# Side-chain replacements in a minibinder against an MmcQ/YjbR family protein

The target, an MmcQ/YjbR family DNA-binding protein from Bacteroidota (possibly one domain of it): MTIEELQDICRELPGVTEDIKWENDLCFCVESKIFLVVGLNQSPATASFKATPEEFAAMTERSGFAPAPYLARHHWVLAKSIHHLTRQEWAQHARKAYELVVAKLPKKVQQALQQR

The starting design, a 65-residue minibinder: QEEEEEEEIILNFLLLALEILLEEAESGGNSALAKIIRRMIRILRRIRRRRRRERRRRRRARRRR

Predicted starting complex, target first:
Amino acid sequence: MTIEELQDICRELPGVTEDIKWENDLCFCVESKIFLVVGLNQSPATASFKATPEEFAAMTERSGFAPAPYLARHHWVLAKSIHHLTRQEWAQHARKAYELVVAKLPKKVQQALQQR
Amino acid sequence: QEEEEEEEIILNFLLLALEILLEEAESGGNSALAKIIRRMIRILRRIRRRRRRERRRRRRARRRR
């Protein structure tokens, strides 16, 4: 699993953009709202993503995963390495994170994304 | 060195958390809170840049003859 593969996964989601924040974080966004972040300043790279409460509870008990610092109350999960999940697992979690963020957008915006 | 790297990683998570809070404030139309959060982000980015410069200076000083 590489950063380029994760970019390919996220690129398939409607309206996704990429942005480098704080010099070292690759952020995947929809409507300028962040749903998945890759920490480029670590080797191997880390990734954090928004999760459902159930997903958060299950994943943060696994070795190699933790609540994202400051973001546990928002159910963000930190994967300590992008290698801890398969490509298929990353696709599933990235889509869920995207959906969680999209669900909070105004209905008109959600409809526009569906038309893309 | 390890402690400094961990501090930078933690600072990046704090900046991420503030960005998420900023997104919520803007979505809710709370411009006063959004302004406060933007200011906090600017302050932390300045602190982060200062610490990076200090680490570079120490590394260069250690290498000088």
């Amino acid at each position: 699993m590489t950063i380029e593969e994760l970019q390919d996964i996220c690129r398939e989601l409607p309206g996704v953009t990429e942005d480098i924040k704080w010099e070292n974080d690759l952020c995947f966004c929809v409507e300028s709202k962040i749903f998945l972040v890759v920490g480029l300043n670590q080797s191997p790279a880390t990734a954090s993503f928004k999760a459902t409460p159930e997903e958060f509870a299950a994943m943060t008990e696994r070795s190699g995963f933790a609540p994202a610092p400051y973001l546990a109350r928002h159910h963000w999960v930190l994967a300590k390495s992008i290698h801890h999940l398969t490509r298929q697992e990353w696709a599933q979690h990235a889509r869920k994170a995207y959906e969680l963020v999209v669900a909070k957008l105004p209905k008109k915006v959600q409809q526009a994304l569906q038309q893309r | 060195q390890e402690e400094e790297e961990e501090e930078e990683i933690i600072l990046n998570f704090l900046l991420l958390a503030l960005e998420i809070l900023l997104e919520e404030a803007e979505s809710g139309g709370n411009s006063a809170l959004a302004k406060i959060i933007r200011r906090m982000i600017r302050i932390l980015r300045r602190i982060r840049r200062r610490r990076r410069r200090e680490r570079r200076r120490r590394r260069r000083a250690r290498r000088r003859r």

The binder's first helix lay across a largely hydrophobic site, formed by the target's strand residues Ile34, Val37, Trp76 and Leu78 and loop residues Trp22, Pro69, Tyr70 and Leu71. Its second helix reached the target's Trp22 and Glu23.

All structures here were computer models, and every effect on binding was predicted from them rather than measured. Each mutant was built from and compared with the baseline, the best design up to that point.

## The first helix and the target's polar residues

The first mutant combined Asn12Lys and Phe13Tyr. Asn12 had only grazed the target around Asp25, while Phe13 rested on target Ala68, Pro69, Tyr70 and Leu78. The mutant scored level with the baseline and was not kept. Lys12 formed a salt bridge with Asp25 and Tyr13 a hydrogen bond with target Ser48, but the ring left Tyr70 and Leu78, and binder Arg48 lost its salt bridge. Gains and losses may have cancelled.

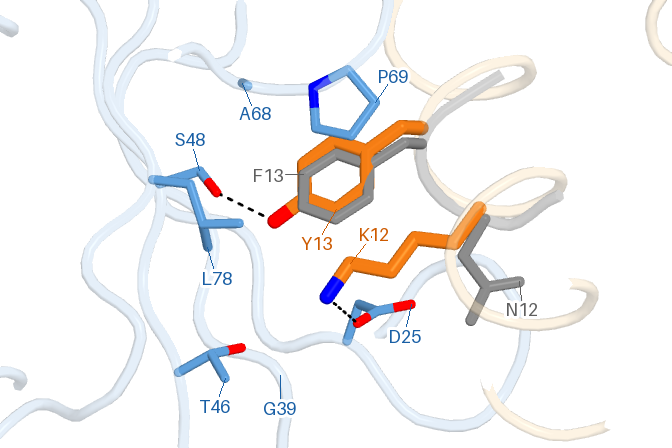
Phe13Tyr and Asn12Lys are shown near target Asp25, Ser48 and Pro69, with old side chains gray, new ones orange and target residues blue. Dashes in these pictures mark polar contacts in a single prediction; a bond that most other predictions lack is treated as absent in the text.

Asn12Lys was next paired with Glu23Leu. The binder's Glu23 had touched target Lys33 and hydrogen-bonded to the backbone of Ile34. Computed binding went down. Lys12 again paired with Asp25, but leucine could not make the backbone bond, and binder Ile9 lost target Gln42. Since the lysine had been tolerated before, Glu23Leu was the likelier cause.

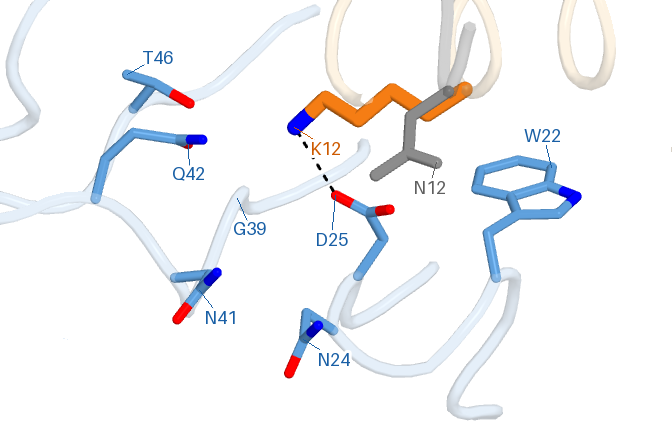
Asn12Lys is shown with target Trp22, Asn24, Asp25 and Asn41.

Phe13Gln and Glu19Gln replaced the ring beside target Pro69 and an acid that paired with target Lys21 and touched Ile34. Predicted binding was essentially unchanged, and the baseline stayed. Gln13 hydrogen-bonded to target Ser48 while retaining Pro69 and Leu78. Gln19 lay against target Lys21, Trp22 and Ile34 without a salt bridge. New charge pairs from the second helix may have compensated.

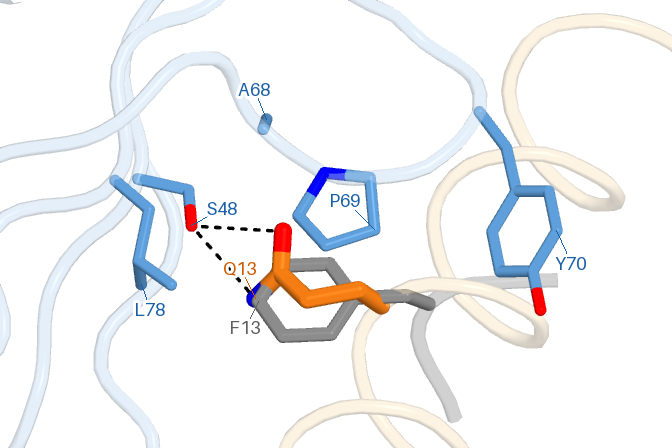
Phe13Gln is shown among target Ser48, Pro69, Tyr70 and Leu78.

## The side facing target Tyr70, Leu71 and His74

Glu24Lys reversed the charge of a first-helix residue that just brushed target His74. This mutant scored far below the baseline and gave no reliable bound structure. Such a light contact hardly explained the drop, although a positive charge may be unwelcome near a histidine, which can itself be protonated.

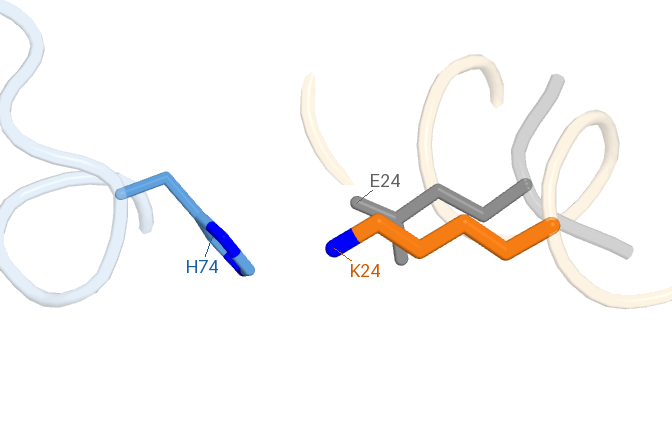
Glu24Lys is shown beside target His74.

Ala17Ser added a hydroxyl to a small side chain that sat against target Leu71. Computed binding fell, and the binder could not be placed with confidence. Serine favors helices less than alanine does, and its hydroxyl would probably lack a partner against leucine.

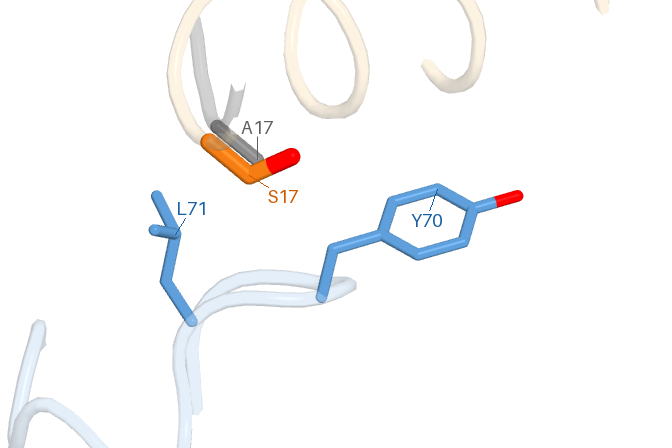
Ala17Ser is shown next to target Tyr70 and Leu71.

Ile10Gln altered a residue resting on target Tyr70, and came with Lys35Arg, at a second-helix position with no lasting target contact. The pair scored about even with the baseline and was set aside. Gln10 only skimmed Pro69 and Tyr70, and Arg35 found no regular partner, suggesting that both positions were peripheral.

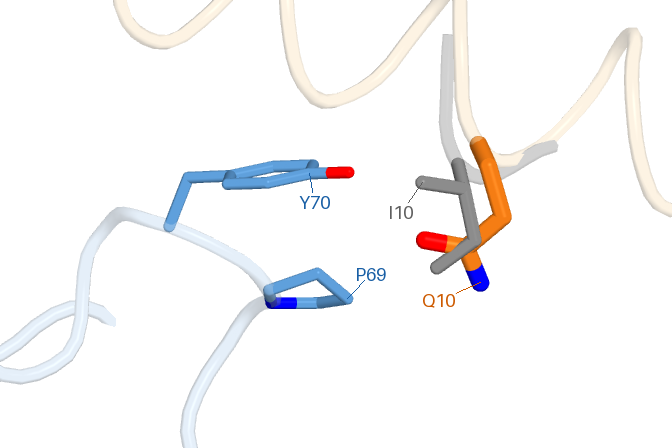
Ile10Gln is shown with target Pro69 and Tyr70.

Leu16Val and Glu24Arg changed both the leucine nestled among target Trp22, Ile34, Val37, Leu71 and Trp76 and the acid near His74. Predicted binding went down, with no dependable pose. The shorter valine may have underfilled the pocket, and arginine repeated the earlier charge reversal, so either could have been responsible.

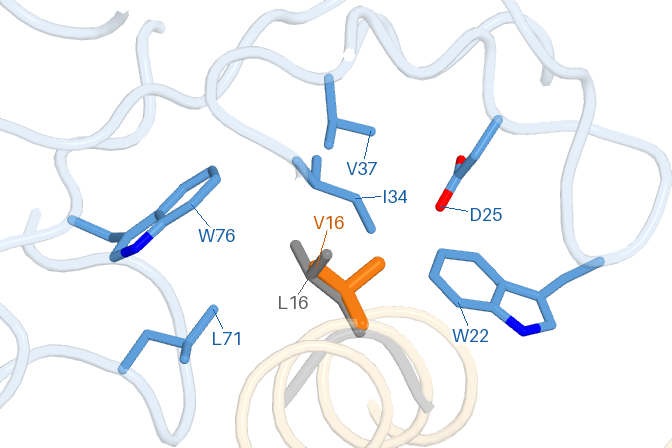
Leu16Val, overlaid on the baseline pose, is shown among target Trp22, Ile34, Val37, Leu71 and Trp76.

Ala17Asn and Glu24His revisited the residues facing target Leu71 and His74. The result scored below the baseline, its placement uncertain. Asparagine, like serine, would put a polar group against Leu71, though the histidine's share could not be separated.

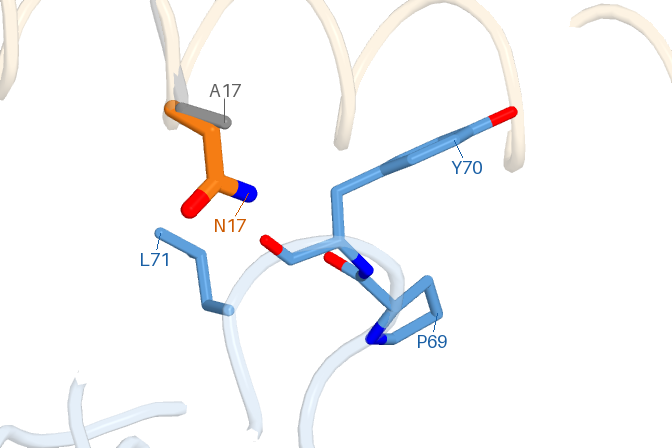
Ala17Asn, superimposed on the baseline pose, is shown near target Pro69, Tyr70 and Leu71.

## Around target Trp22

Glu24Ser removed the acid near target His74, while Arg48Leu removed a second-helix arginine that lay on target Trp22, hydrogen-bonded to its backbone and paired with target Glu23. Computed binding held roughly steady, and neither replacement was kept. Ser24 made no consistent contact and Leu48 scarcely reached Trp22, but binder Arg52 took over the backbone bond. Apparently neither original side chain was indispensable.

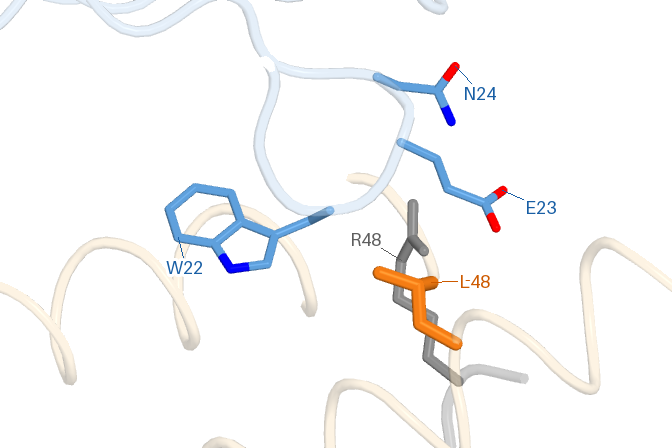
Arg48Leu is shown with target Trp22, Glu23 and Asn24.

Leu15Val and Arg48His changed a residue on each helix, both of which had leaned on target Trp22. This mutant scored below the baseline and yielded no trustworthy pose. Shortening both may have left the tryptophan poorly covered.

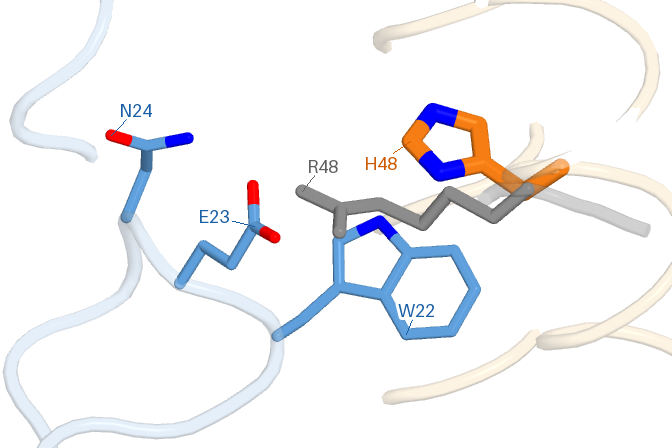
Arg48His is shown beside target Trp22, Glu23 and Asn24.

Phe13Tyr returned at the position beside target Pro69, now with Glu19Arg, which reversed the charge paired with target Lys21. Down went the computed binding. Tyr13 made no bond to target Ser48 this time, Arg19 lay against the like-charged Lys21, and binder Leu16 lost Trp22 and Ile34. Tyrosine and a neutral residue 19 had each appeared in tolerated mutants, so repulsion was a plausible cause.

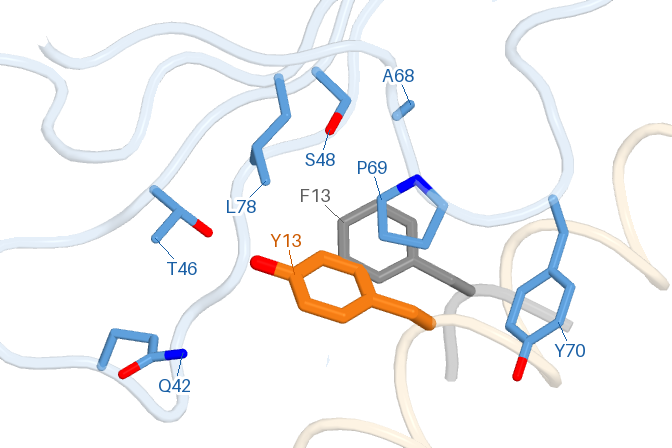
Phe13Tyr is shown with target Ser48, Pro69, Tyr70 and Leu78.

Arg48Lys kept the positive charge of the residue that engaged target Trp22 and Glu23. It scored far above the baseline and became the new one. Lys48 still lay on Trp22, but without the hydrogen bond or salt bridge, while binder Arg55 gained a salt bridge to target Glu23. A slimmer cation may have let the second helix settle better, though the contacts did not account for so large a gain.

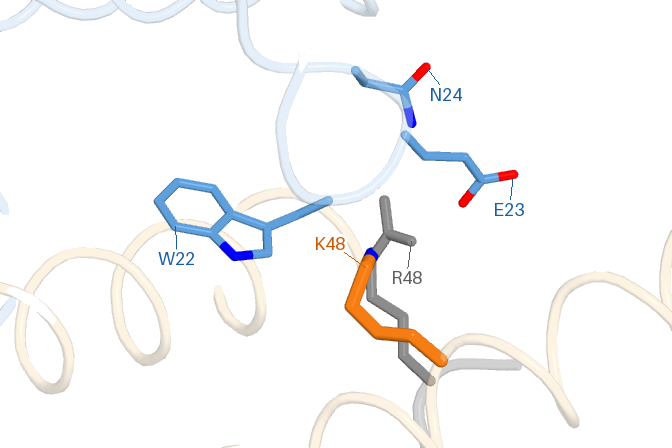
Arg48Lys is shown against target Trp22, Glu23 and Asn24.

Asn12Pro replaced a residue that, in this baseline, touched target Trp22 and Asp25. Predicted binding dropped. Pro12 kept only Asp25, and further along the helix binder Phe13, Ile20 and Glu24 each lost a contact, the last a hydrogen bond to target His74. Proline lacks a backbone NH and probably distorted the helix.

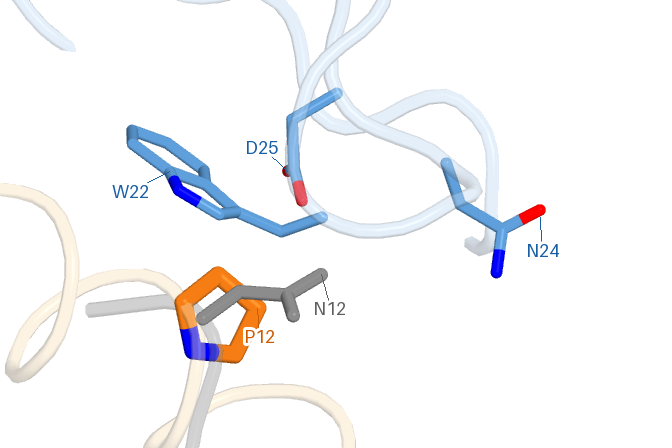
Asn12Pro is shown near target Trp22, Asn24 and Asp25.

## The hydrophobic centre

Phe13Ile and Ile20Thr altered the ring on the target's Pro69 loop and the isoleucine against target Leu71, His74 and Trp76. The mutant scored far below the baseline. The binder adopted a different pose, with Ile13 on target Trp22, Ile34 and Val37, and Thr20 on Gln42. Position 13 had accepted glutamine, so the polar threonine may have dislodged an anchor, although isoleucine's branched shape could also have mattered.

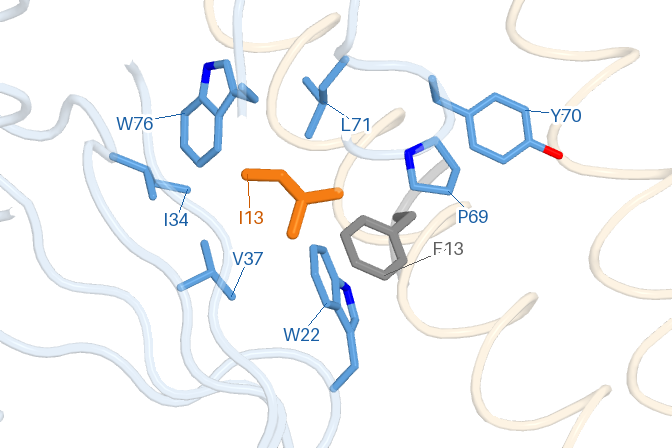
Phe13Ile is shown with target Trp22, Ile34, Val37 and Tyr70.

Leu15Phe and Leu16Met changed the leucine on target Trp22 and its neighbor in the central pocket. Computed binding went down. Phe15 stayed on Trp22, while Met16 reached target Ser48 but gave up Ile34 and Trp76. The flexible methionine perhaps filled the pocket less well, though its effect was not isolated.

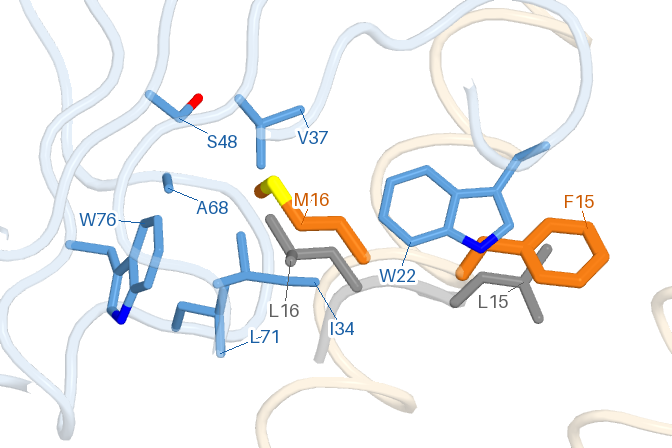
Leu16Met and Leu15Phe are shown among target Trp22, Val37, Ser48 and Trp76.

Leu15Tyr enlarged the residue on target Trp22, and Ile20Val trimmed the one against Leu71, His74 and Trp76. Together they scored below the baseline. Both kept the same partners, so the contacts offered no explanation. Valine may have fitted more loosely, or a ring may have been awkward at position 15.

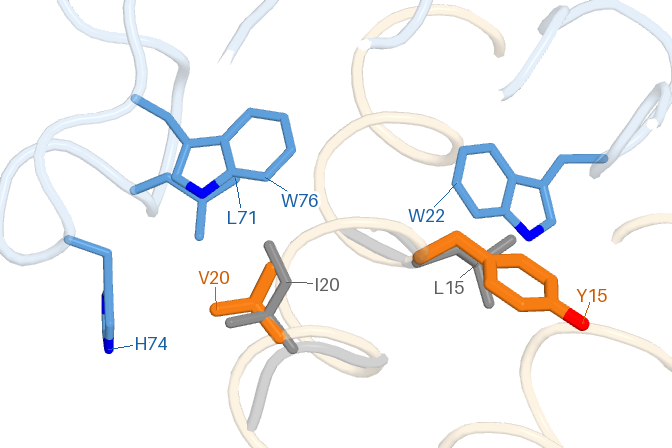
Ile20Val and Leu15Tyr are shown with target Trp22, Leu71, His74 and Trp76.

Leu16Phe and Leu21Phe put rings in the central pocket and at a position that had only grazed target His74. Computed binding went up, and both replacements were kept. Phe16 retained all the leucine's partners and added target Ser48, Phe21 settled against His74, and binder Glu19 gained a salt bridge to target Lys21. Fuller packing probably helped, but neither ring could be credited alone.

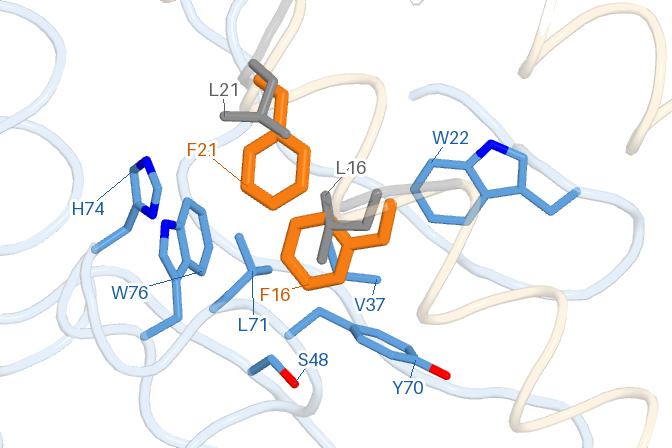
Leu16Phe and Leu21Phe are shown among target Trp22, Val37, Leu71, His74 and Trp76.

## What the predictions favored at this site

The best design overall carried Leu16Phe, Leu21Phe and Arg48Lys, and scored far above the start with a confidently modelled interface: QEEEEEEEIILNFLLFALEIFLEEAESGGNSALAKIIRRMIRILRRIKRRRRRERRRRRRARRRR

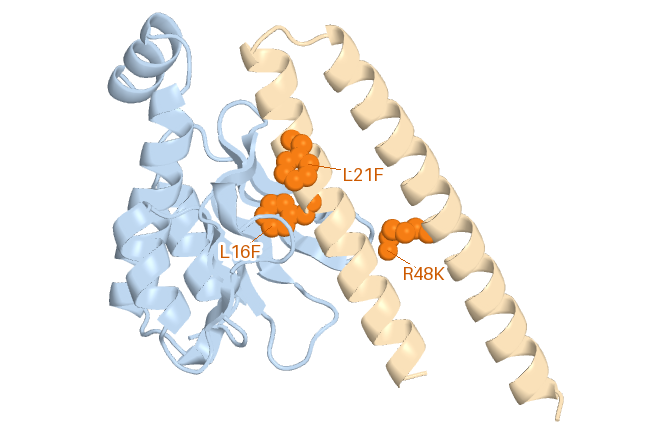
The final complex is shown with the target pale blue, the binder pale orange and the side chains that differ from the start as orange spheres.

The predictions favored a hydrophobic face on the first helix. That meant a large residue at binder position 16 in the pocket lined by target Trp22, Val37 and Trp76, isoleucine at 20, a small nonpolar residue at 17 against Leu71, and leucine at 15 on Trp22. Phenylalanine at 16 did best, in company with a second ring at 21 against His74.

Around that face, the models favored lysine at binder position 48 on Trp22, with Arg52 and Arg55 pairing with target Glu23, and retained the binder's glutamates at 19, 23 and 24. Positions 10 and 13 accepted some polar side chains, but extra polar bonds did not by themselves raise predicted binding.

The clearest things to avoid, each tested alone, were lysine at 24, serine at 17 and proline at 12. Paired replacements also argued, less firmly, against a positive charge at 19, leucine at 23, smaller residues at 15, 16 or 20, and aromatic rings at 15.